# Variants of a minibinder against large ribosomal subunit protein uL22

The target was large ribosomal subunit protein uL22: MIQKNKNFATAKAKSIRVSPRKLNLVASFIRNMKVSEALVQLTFSPKRIAKIVKDCLQSAIANAENNLGLDIDRLIITKATVGKSVVMKRIMPRAKGRATRINKFFSNLYITVTEKEDN

The starting minibinder had this sequence: DEQMRRIAELRRQMAAAKAVFQRKLAAIRRRAAALPPAPDDDDDPRQIKLLFEVHEALMANQRIQDRLEREIHRIEREMARELGIPHN

Computed backbone of the complex, before any changes:
Amino acid sequence: MIQKNKNFATAKAKSIRVSPRKLNLVASFIRNMKVSEALVQLTFSPKRIAKIVKDCLQSAIANAENNLGLDIDRLIITKATVGKSVVMKRIMPRAKGRATRINKFFSNLYITVTEKEDN
Amino acid sequence: DEQMRRIAELRRQMAAAKAVFQRKLAAIRRRAAALPPAPDDDDDPRQIKLLFEVHEALMANQRIQDRLEREIHRIEREMARELGIPHN
Repeated sequence: MIQKNKNFATAKAKSIRVSPRKLNLVASFIRNMKVSEALVQLTFSPKRIAKIVKDCLQSAIANAENNLGLDIDRLIITKATVGKSVVMKRIMPRAKGRATRINKFFSNLYITVTEKEDN
Repeated sequence: DEQMRRIAELRRQMAAAKAVFQRKLAAIRRRAAALPPAPDDDDDPRQIKLLFEVHEALMANQRIQDRLEREIHRIEREMARELGIPHN
């Protein structure tokens, strides 16, 4: 059992094949939301990106509940940040004798949920 | 007795607001399902618009629920004081 002195839990999702800008758009919608509200937001949002964010959030909630005994009804998303992970550089052939560099981004997602007092 | 009737009315208002919110979510889901297939591209403005619509509906309903819950709690504290019963 983990020591119960902290009131927050985190989860990470690494190597997500989505640009940091696109991932951060979805992450920005859930910052400072209660986890119950964020789950509704993500569930009703179309696209694979929302599911990725939802899965990471659910991991953070599970860490908070199972490892620290925190009350899910009091959890608020205090951090939802996106980091650039790996850039895959590719060469795309173009006109004769010329090639163009293309960057493909991987992103990391970090979610922290914190137990807050009601009121 | 008047206080109990007032609480019942506030709870009816909360249920009505929740019903409106649920209908909005159902309508948004139908519109999302009716969108033509998009390429693997999250910049589709129609999908982004629906994301914002979910957000606004959610926040609007939460504001109503929070306001009405605070009013109910205030009435419950008042009732507890009048009866000499502890209430948090």

Every structure and every effect on binding described here was predicted by computer, not measured.

## 1. F52V

The F52V variant was predicted to bind more weakly than the start, which remained the running best. Phe52, in the binder's second helix, had rested against the target's Phe29, and with valine there the binder could not be placed reliably. Valine was probably too short to reach that ring, and its branched β-carbon is less suited to a helix.

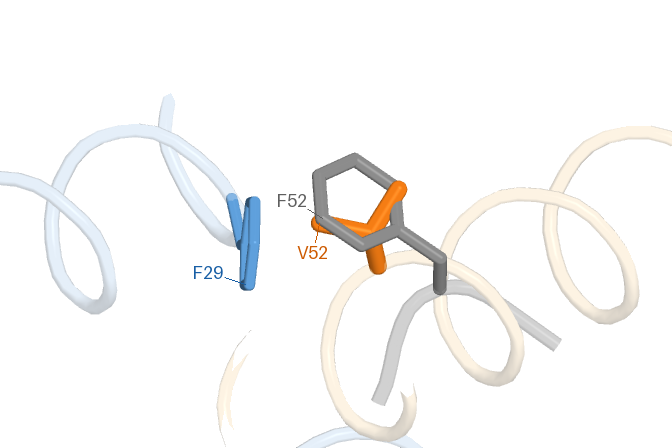
F52V beside the target's Phe29, with the old side chain in gray, the new one in orange and the target residue in blue. These views use one predicted model apiece and draw its polar contacts as dashes; some don't hold up in repeat predictions, and the text doesn't count them.

## 2. L58Q

L58Q weakened the modelled interaction and was dropped. Leu58, farther along the second helix, had nestled among the target's Met33, Glu37 and Val40, whereas the glutamine variant had no dependable docking position. A polar amide was presumably a poor match for the greasy methionine and valine side chains.

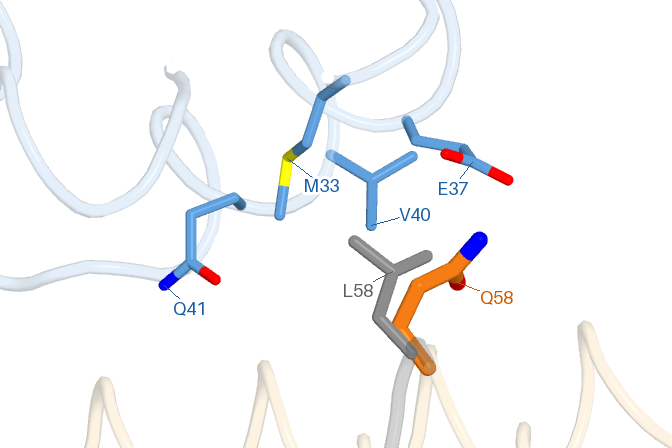
L58Q laid onto the earlier design's pose, with the target's Met33, Glu37, Val40 and Gln41.

## 3. L51M

With L51M the binder was predicted to bind more tightly, and this became the running best. Leu51, in the second helix, had touched the target's Phe29 and made a backbone hydrogen bond to its Gln41. Methionine kept both and also reached the target's Leu25 and Ser45, suggesting that a longer, flexible chain filled this space better. Elsewhere, binder Ile28 met target Phe44, and binder Asp42 formed a salt bridge with target Arg48.

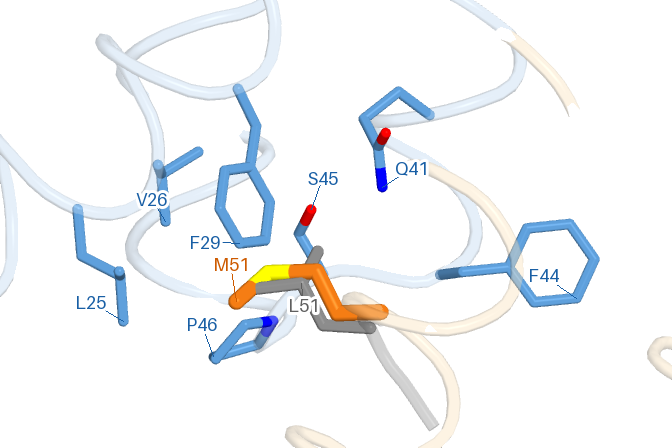
L51M among the target's Leu25, Val26, Phe29, Gln41, Phe44, Ser45 and Pro46.

## 4. F52W

F52W left predicted binding about the same and was not carried forward. Tryptophan lay against the target's Phe29 as phenylalanine had, so the larger ring apparently added little. Other changes may have cancelled out: binder Asp43 traded a salt bridge with target Lys22 for one with Arg21, and binder Asp42 let go of target Arg48 and Ile49, while binder Ile48 and Leu58 picked up target Leu25 and Val40, respectively.

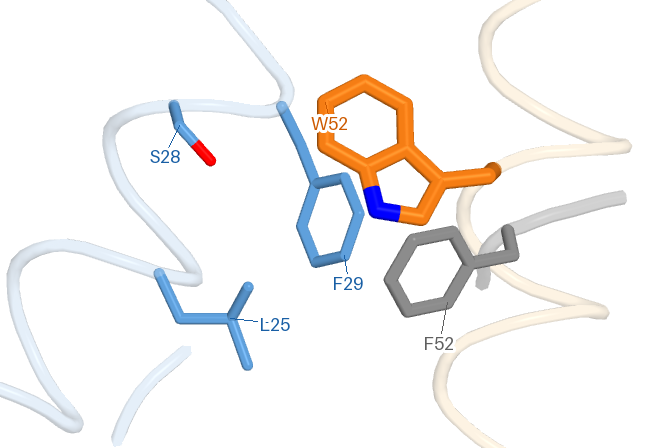
F52W with the target's Leu25, Ser28 and Phe29.

## 5. R29F

The modelled interaction became much weaker with R29F, so arginine stayed. Arg29, in the binder's first helix, had lain against the target's Phe44. A second aromatic ring might seem a natural partner, but no trustworthy complex emerged. Arginine's flexible chain and charged tip may have suited this spot in a way that a rigid ring could not.

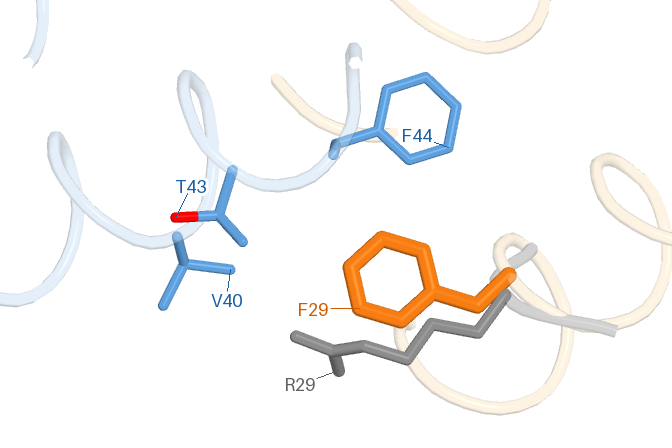
R29F with the target's Val40, Thr43 and Phe44.

## 6. L58T

L58T was predicted to bind far more weakly and was discarded. In the running best, binder Leu58 contacted the target's Met33, Glu37 and Gln41; with threonine, the binder's placement became uncertain. As with glutamine, the likely cost was lost hydrophobic surface, here compounded by a shorter, β-branched side chain.

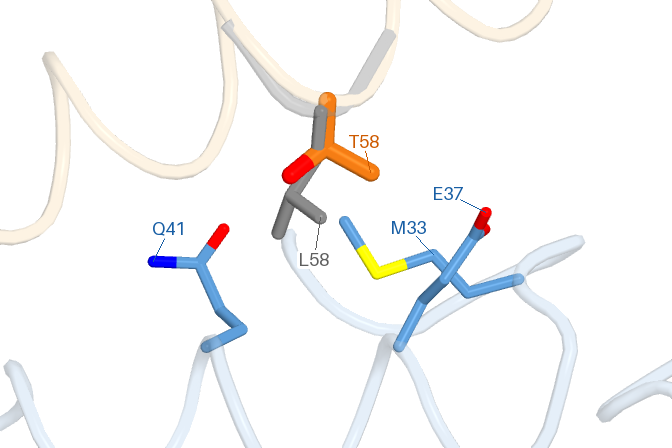
L58T superimposed on the earlier design's pose, with the target's Met33, Glu37 and Gln41.

## 7. D42G

D42G made the modelled interaction much stronger and joined L51M in the running best. Asp42, in the loop between the binder's helices, had formed a salt bridge with the target's Arg48 and touched its Ile49. Glycine gave these up and only grazed target Pro46.

The gains appeared nearby. Binder Asp41 made a backbone hydrogen bond to target Lys22, binder Asp43 paired with target Arg21, and binder Ile48 reached target Leu25. Meanwhile the binder's Met51 lost that leucine, and its His55 lost a hydrogen bond to target Gln41. Glycine's backbone freedom plausibly let the acidic loop settle better against this basic patch.

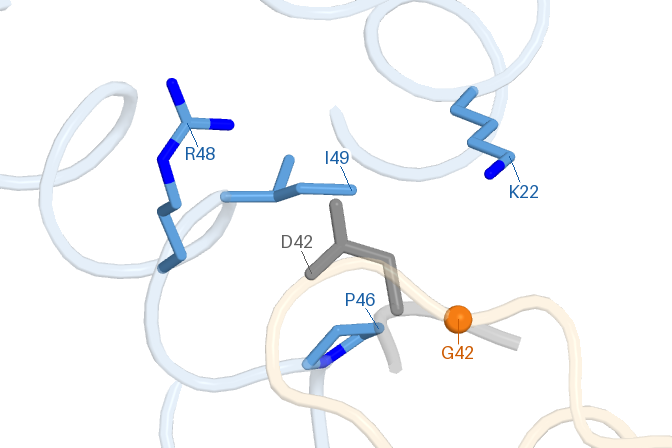
D42G with the target's Lys22, Pro46, Arg48 and Ile49.

## 8. H73K

Predicted binding was essentially unchanged by H73K, and the running best kept its histidine. His73, late in the second helix, had leaned on Asn119 at the target's C-terminus, while lysine only brushed target Asp118. The opposite charges made no salt bridge, and this edge of the interface seemed to contribute little.

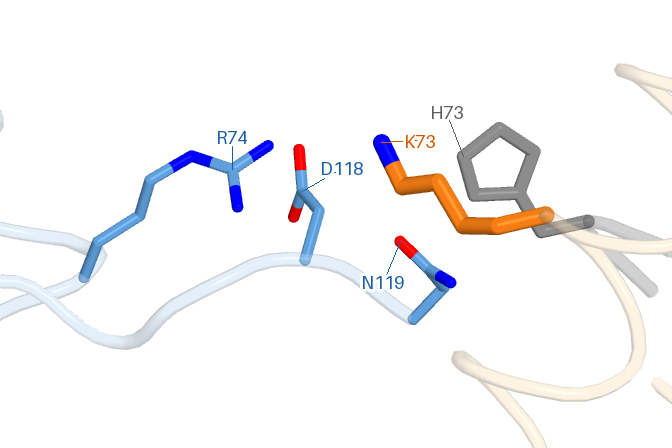
H73K near the target's Arg74, Asp118 and Asn119.

## 9. V54I

The V54I variant was predicted to bind much more weakly and was set aside. Isoleucine contacted the target's Gln41 and Phe44 from the second helix just as valine had, but the binder shifted. Its Ile28 and Ala32 came away from target Phe44, and its Gln47 lost a hydrogen bond to that residue's backbone. New contacts with the target's Val26, Pro46 and Lys47 did not compensate. The site appeared too snug for even one extra carbon.

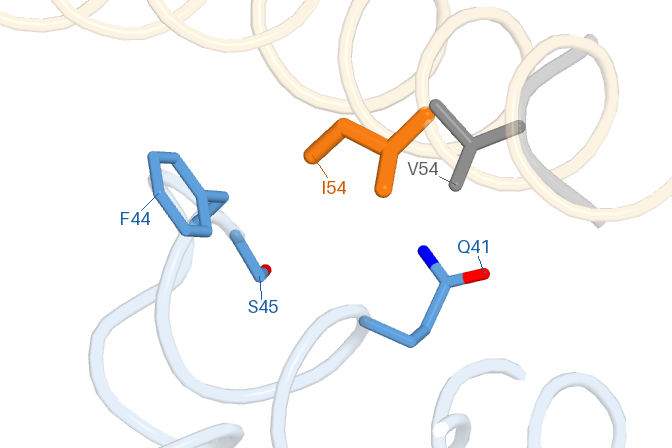
V54I with the target's Gln41, Phe44 and Ser45.

## 10. V54M

V54M sharply weakened the modelled interaction, so valine was retained. Where binder Val54 had fitted against the target's Gln41 and Phe44, methionine left the complex without a reliable arrangement. Since a flexible chain also fared badly, size was the likeliest problem for both replacements.

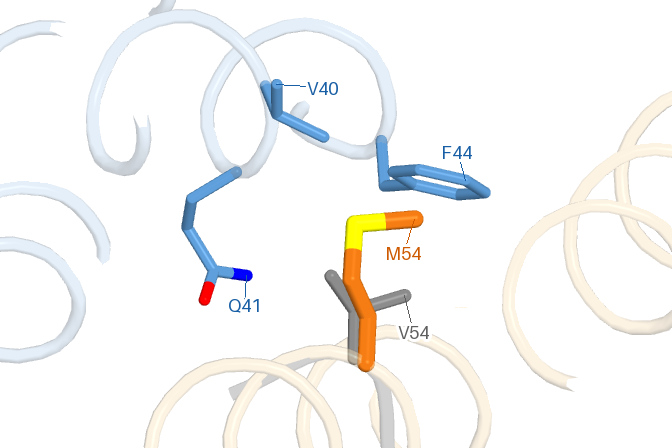
V54M laid onto the earlier design's pose, with the target's Val40, Gln41 and Phe44.

## 11. F21L

F21L was predicted to bind more tightly and entered the running best alongside L51M and D42G. At this first-helix position, phenylalanine and leucine alike made only glancing contact with the target's Glu37. The differences lay farther off: binder Asp40 gained contacts with target Pro46 and Lys47, including a hydrogen bond to the lysine's backbone, while binder Leu25 and Ala32 lost target Val40 and Phe44, respectively. The mutated residue's own contacts did not explain the improvement.

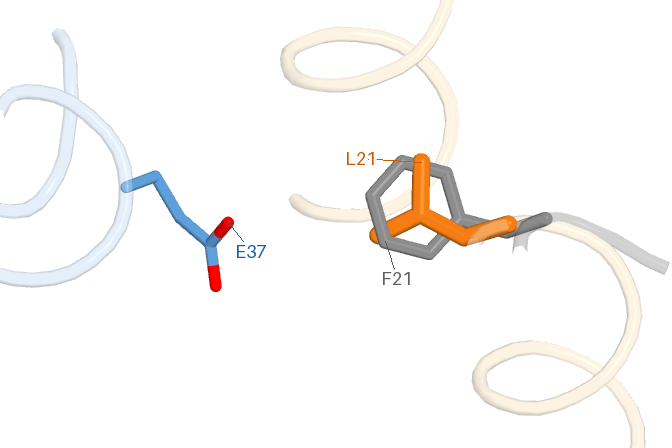
F21L beside the target's Glu37.

## 12. L58N

With L58N the modelled interaction was far weaker, and the mutation was dropped. Binder Leu58 had by now been touching the target's Met33, Glu37, Val40 and Gln41, but the asparagine variant could not be docked with any certainty. Asparagine branches at the same carbon as leucine, which suggested that a similar outline was insufficient without nonpolar character.

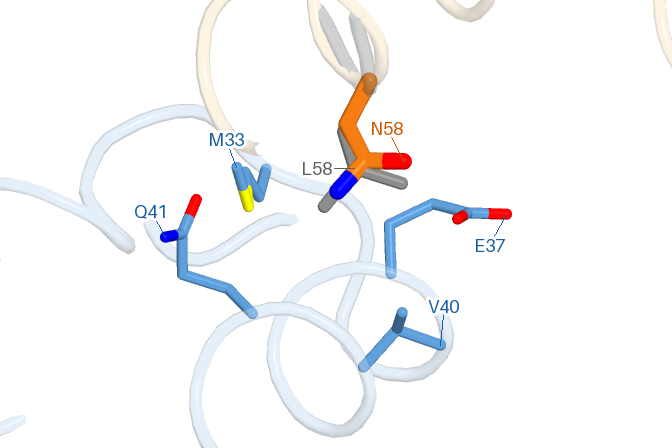
L58N overlaid on the earlier design's pose, with the target's Met33, Glu37, Val40 and Gln41.

## 13. L58V

L58V was predicted to bind much more weakly, leaving the running best unchanged. Valine kept the target's Glu37 and Gln41 but lost its Met33 and Val40, leucine's hydrophobic partners. The binder moved, separating its Ile28 from target Phe44 and costing its Asp40 the hydrogen bond to target Lys47, although its Met51 and His55 gained contacts. The position seemed to need leucine's reach as well as its hydrophobicity.

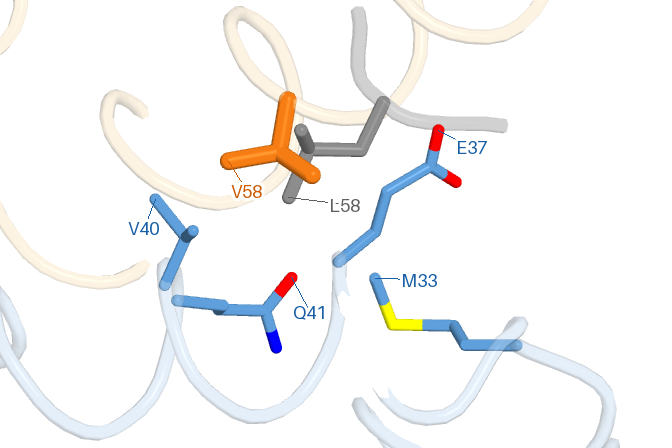
L58V with the target's Met33, Glu37, Val40 and Gln41.

## 14. F52M

F52M made no appreciable difference to the modelled interaction and was not kept. Methionine took over binder Phe52's contact with the target's Phe29. Taken with valine and tryptophan, this implied that a sufficiently long hydrophobic side chain would serve, aromatic or not.

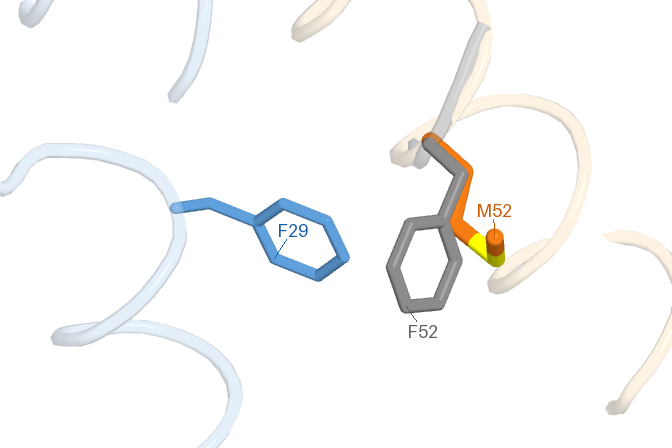
F52M beside the target's Phe29.

## 15. R29F

Made again on the newer running best, R29F was predicted to bind far more weakly and was rejected. Binder Arg29 had been hydrogen bonding to the target's Thr43 as well as lying against its Phe44, and the variant again lacked a credible bound position. Phenylalanine cannot make that bond, but it had also fared badly when the bond was absent, so arginine's shape or charge probably mattered too.

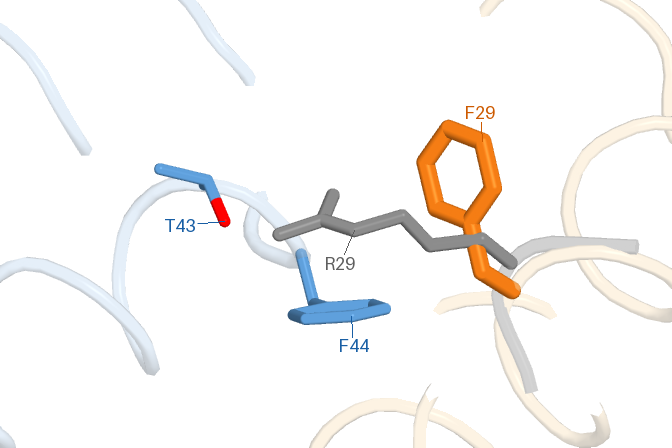
R29F superimposed on the earlier design's pose, with the target's Thr43 and Phe44.

## 16. H55N

H55N greatly weakened the modelled interaction, and histidine stayed. From the second helix, His55 had contacted the target's Phe29 and Met33, hydrogen bonded to the backbone of that phenylalanine, and bonded through its own backbone to target Gln41. With asparagine, the binding geometry was uncertain. The smaller amide can form hydrogen bonds, but it probably lacked the ring's reach and flat surface.

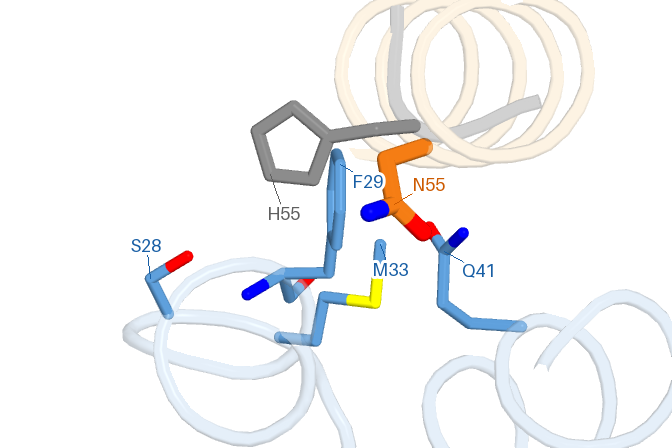
H55N laid onto the earlier design's pose, with the target's Ser28, Phe29, Met33 and Gln41.

## 17. I28R

The I28R variant was predicted to bind much more weakly and went no further. Ile28, in the first helix, had helped enclose the target's Phe44, and with arginine no convincing complex was found. A long, charged side chain presumably fitted poorly on this side of the ring, even though arginine suited the adjacent binder position.

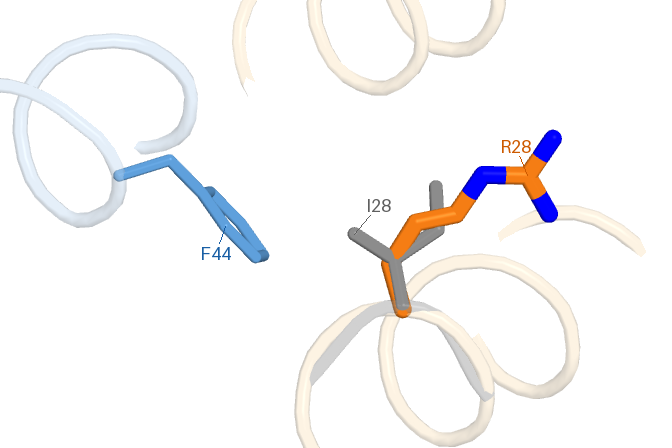
I28R overlaid on the earlier design's pose, with the target's Phe44.

## 18. H73N

The modelled interaction held roughly steady with H73N, which was not adopted. Binder His73 had been resting on the target's Asp118, which asparagine only skimmed. Like the lysine variant, this pointed to a peripheral contact of little consequence.

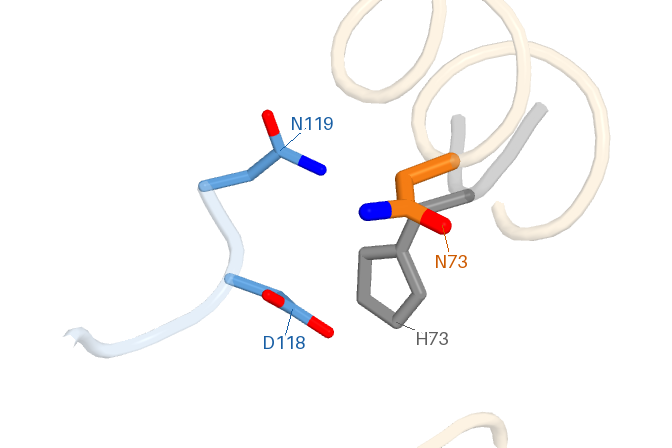
H73N near the target's Asp118 and Asn119.

## The final design and what the predictions favored

The overall best was variant 11, which carried F21L, D42G and L51M. It had a confidently modelled interface and was predicted to bind far more tightly than the start.

Its sequence was: DEQMRRIAELRRQMAAAKAVLQRKLAAIRRRAAALPPAPDDGDDPRQIKLMFEVHEALMANQRIQDRLEREIHRIEREMARELGIPHN

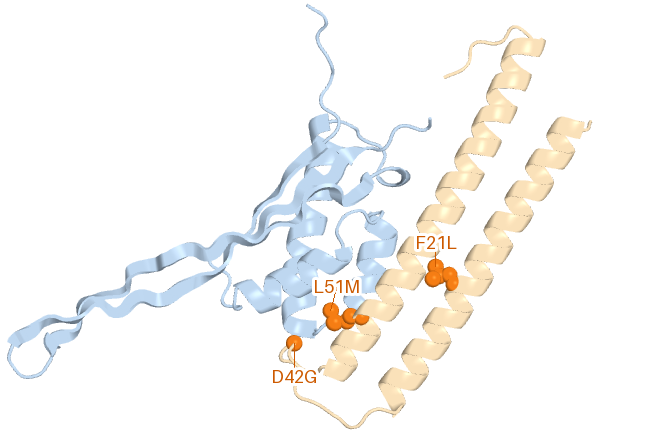
The whole final complex, with the target in pale blue, the binder in pale orange and the side chains that differ from the start as orange spheres.

The predictions favored a close, largely hydrophobic fit between the binder's second helix and the target surface around Phe29, Met33, Val40, Gln41 and Phe44. On the binder, that meant methionine over leucine at 51, a large nonpolar residue at 52, compact valine at 54, histidine at 55 and leucine at 58. The first helix covered target Phe44 with Leu25, Ile28 and Arg29, and did better with leucine than phenylalanine at 21, for unclear reasons.

Beside this core, the predictions favored an acidic binder loop with glycine at 42, its Asp43 paired with target Arg21 and Lys22 and its Asp40 bonded to the backbone of target Lys47 and Arg48. The binder's Met59, Gln62 and Asp66 also met the target around Asn32 to Lys34 but were never varied, while position 73 tolerated both replacements tried.

The binder changes to avoid, by these predictions, were valine at 52, extra bulk at 54, a small amide at 55, polar or shorter side chains at 58, arginine at 28 and phenylalanine at 29.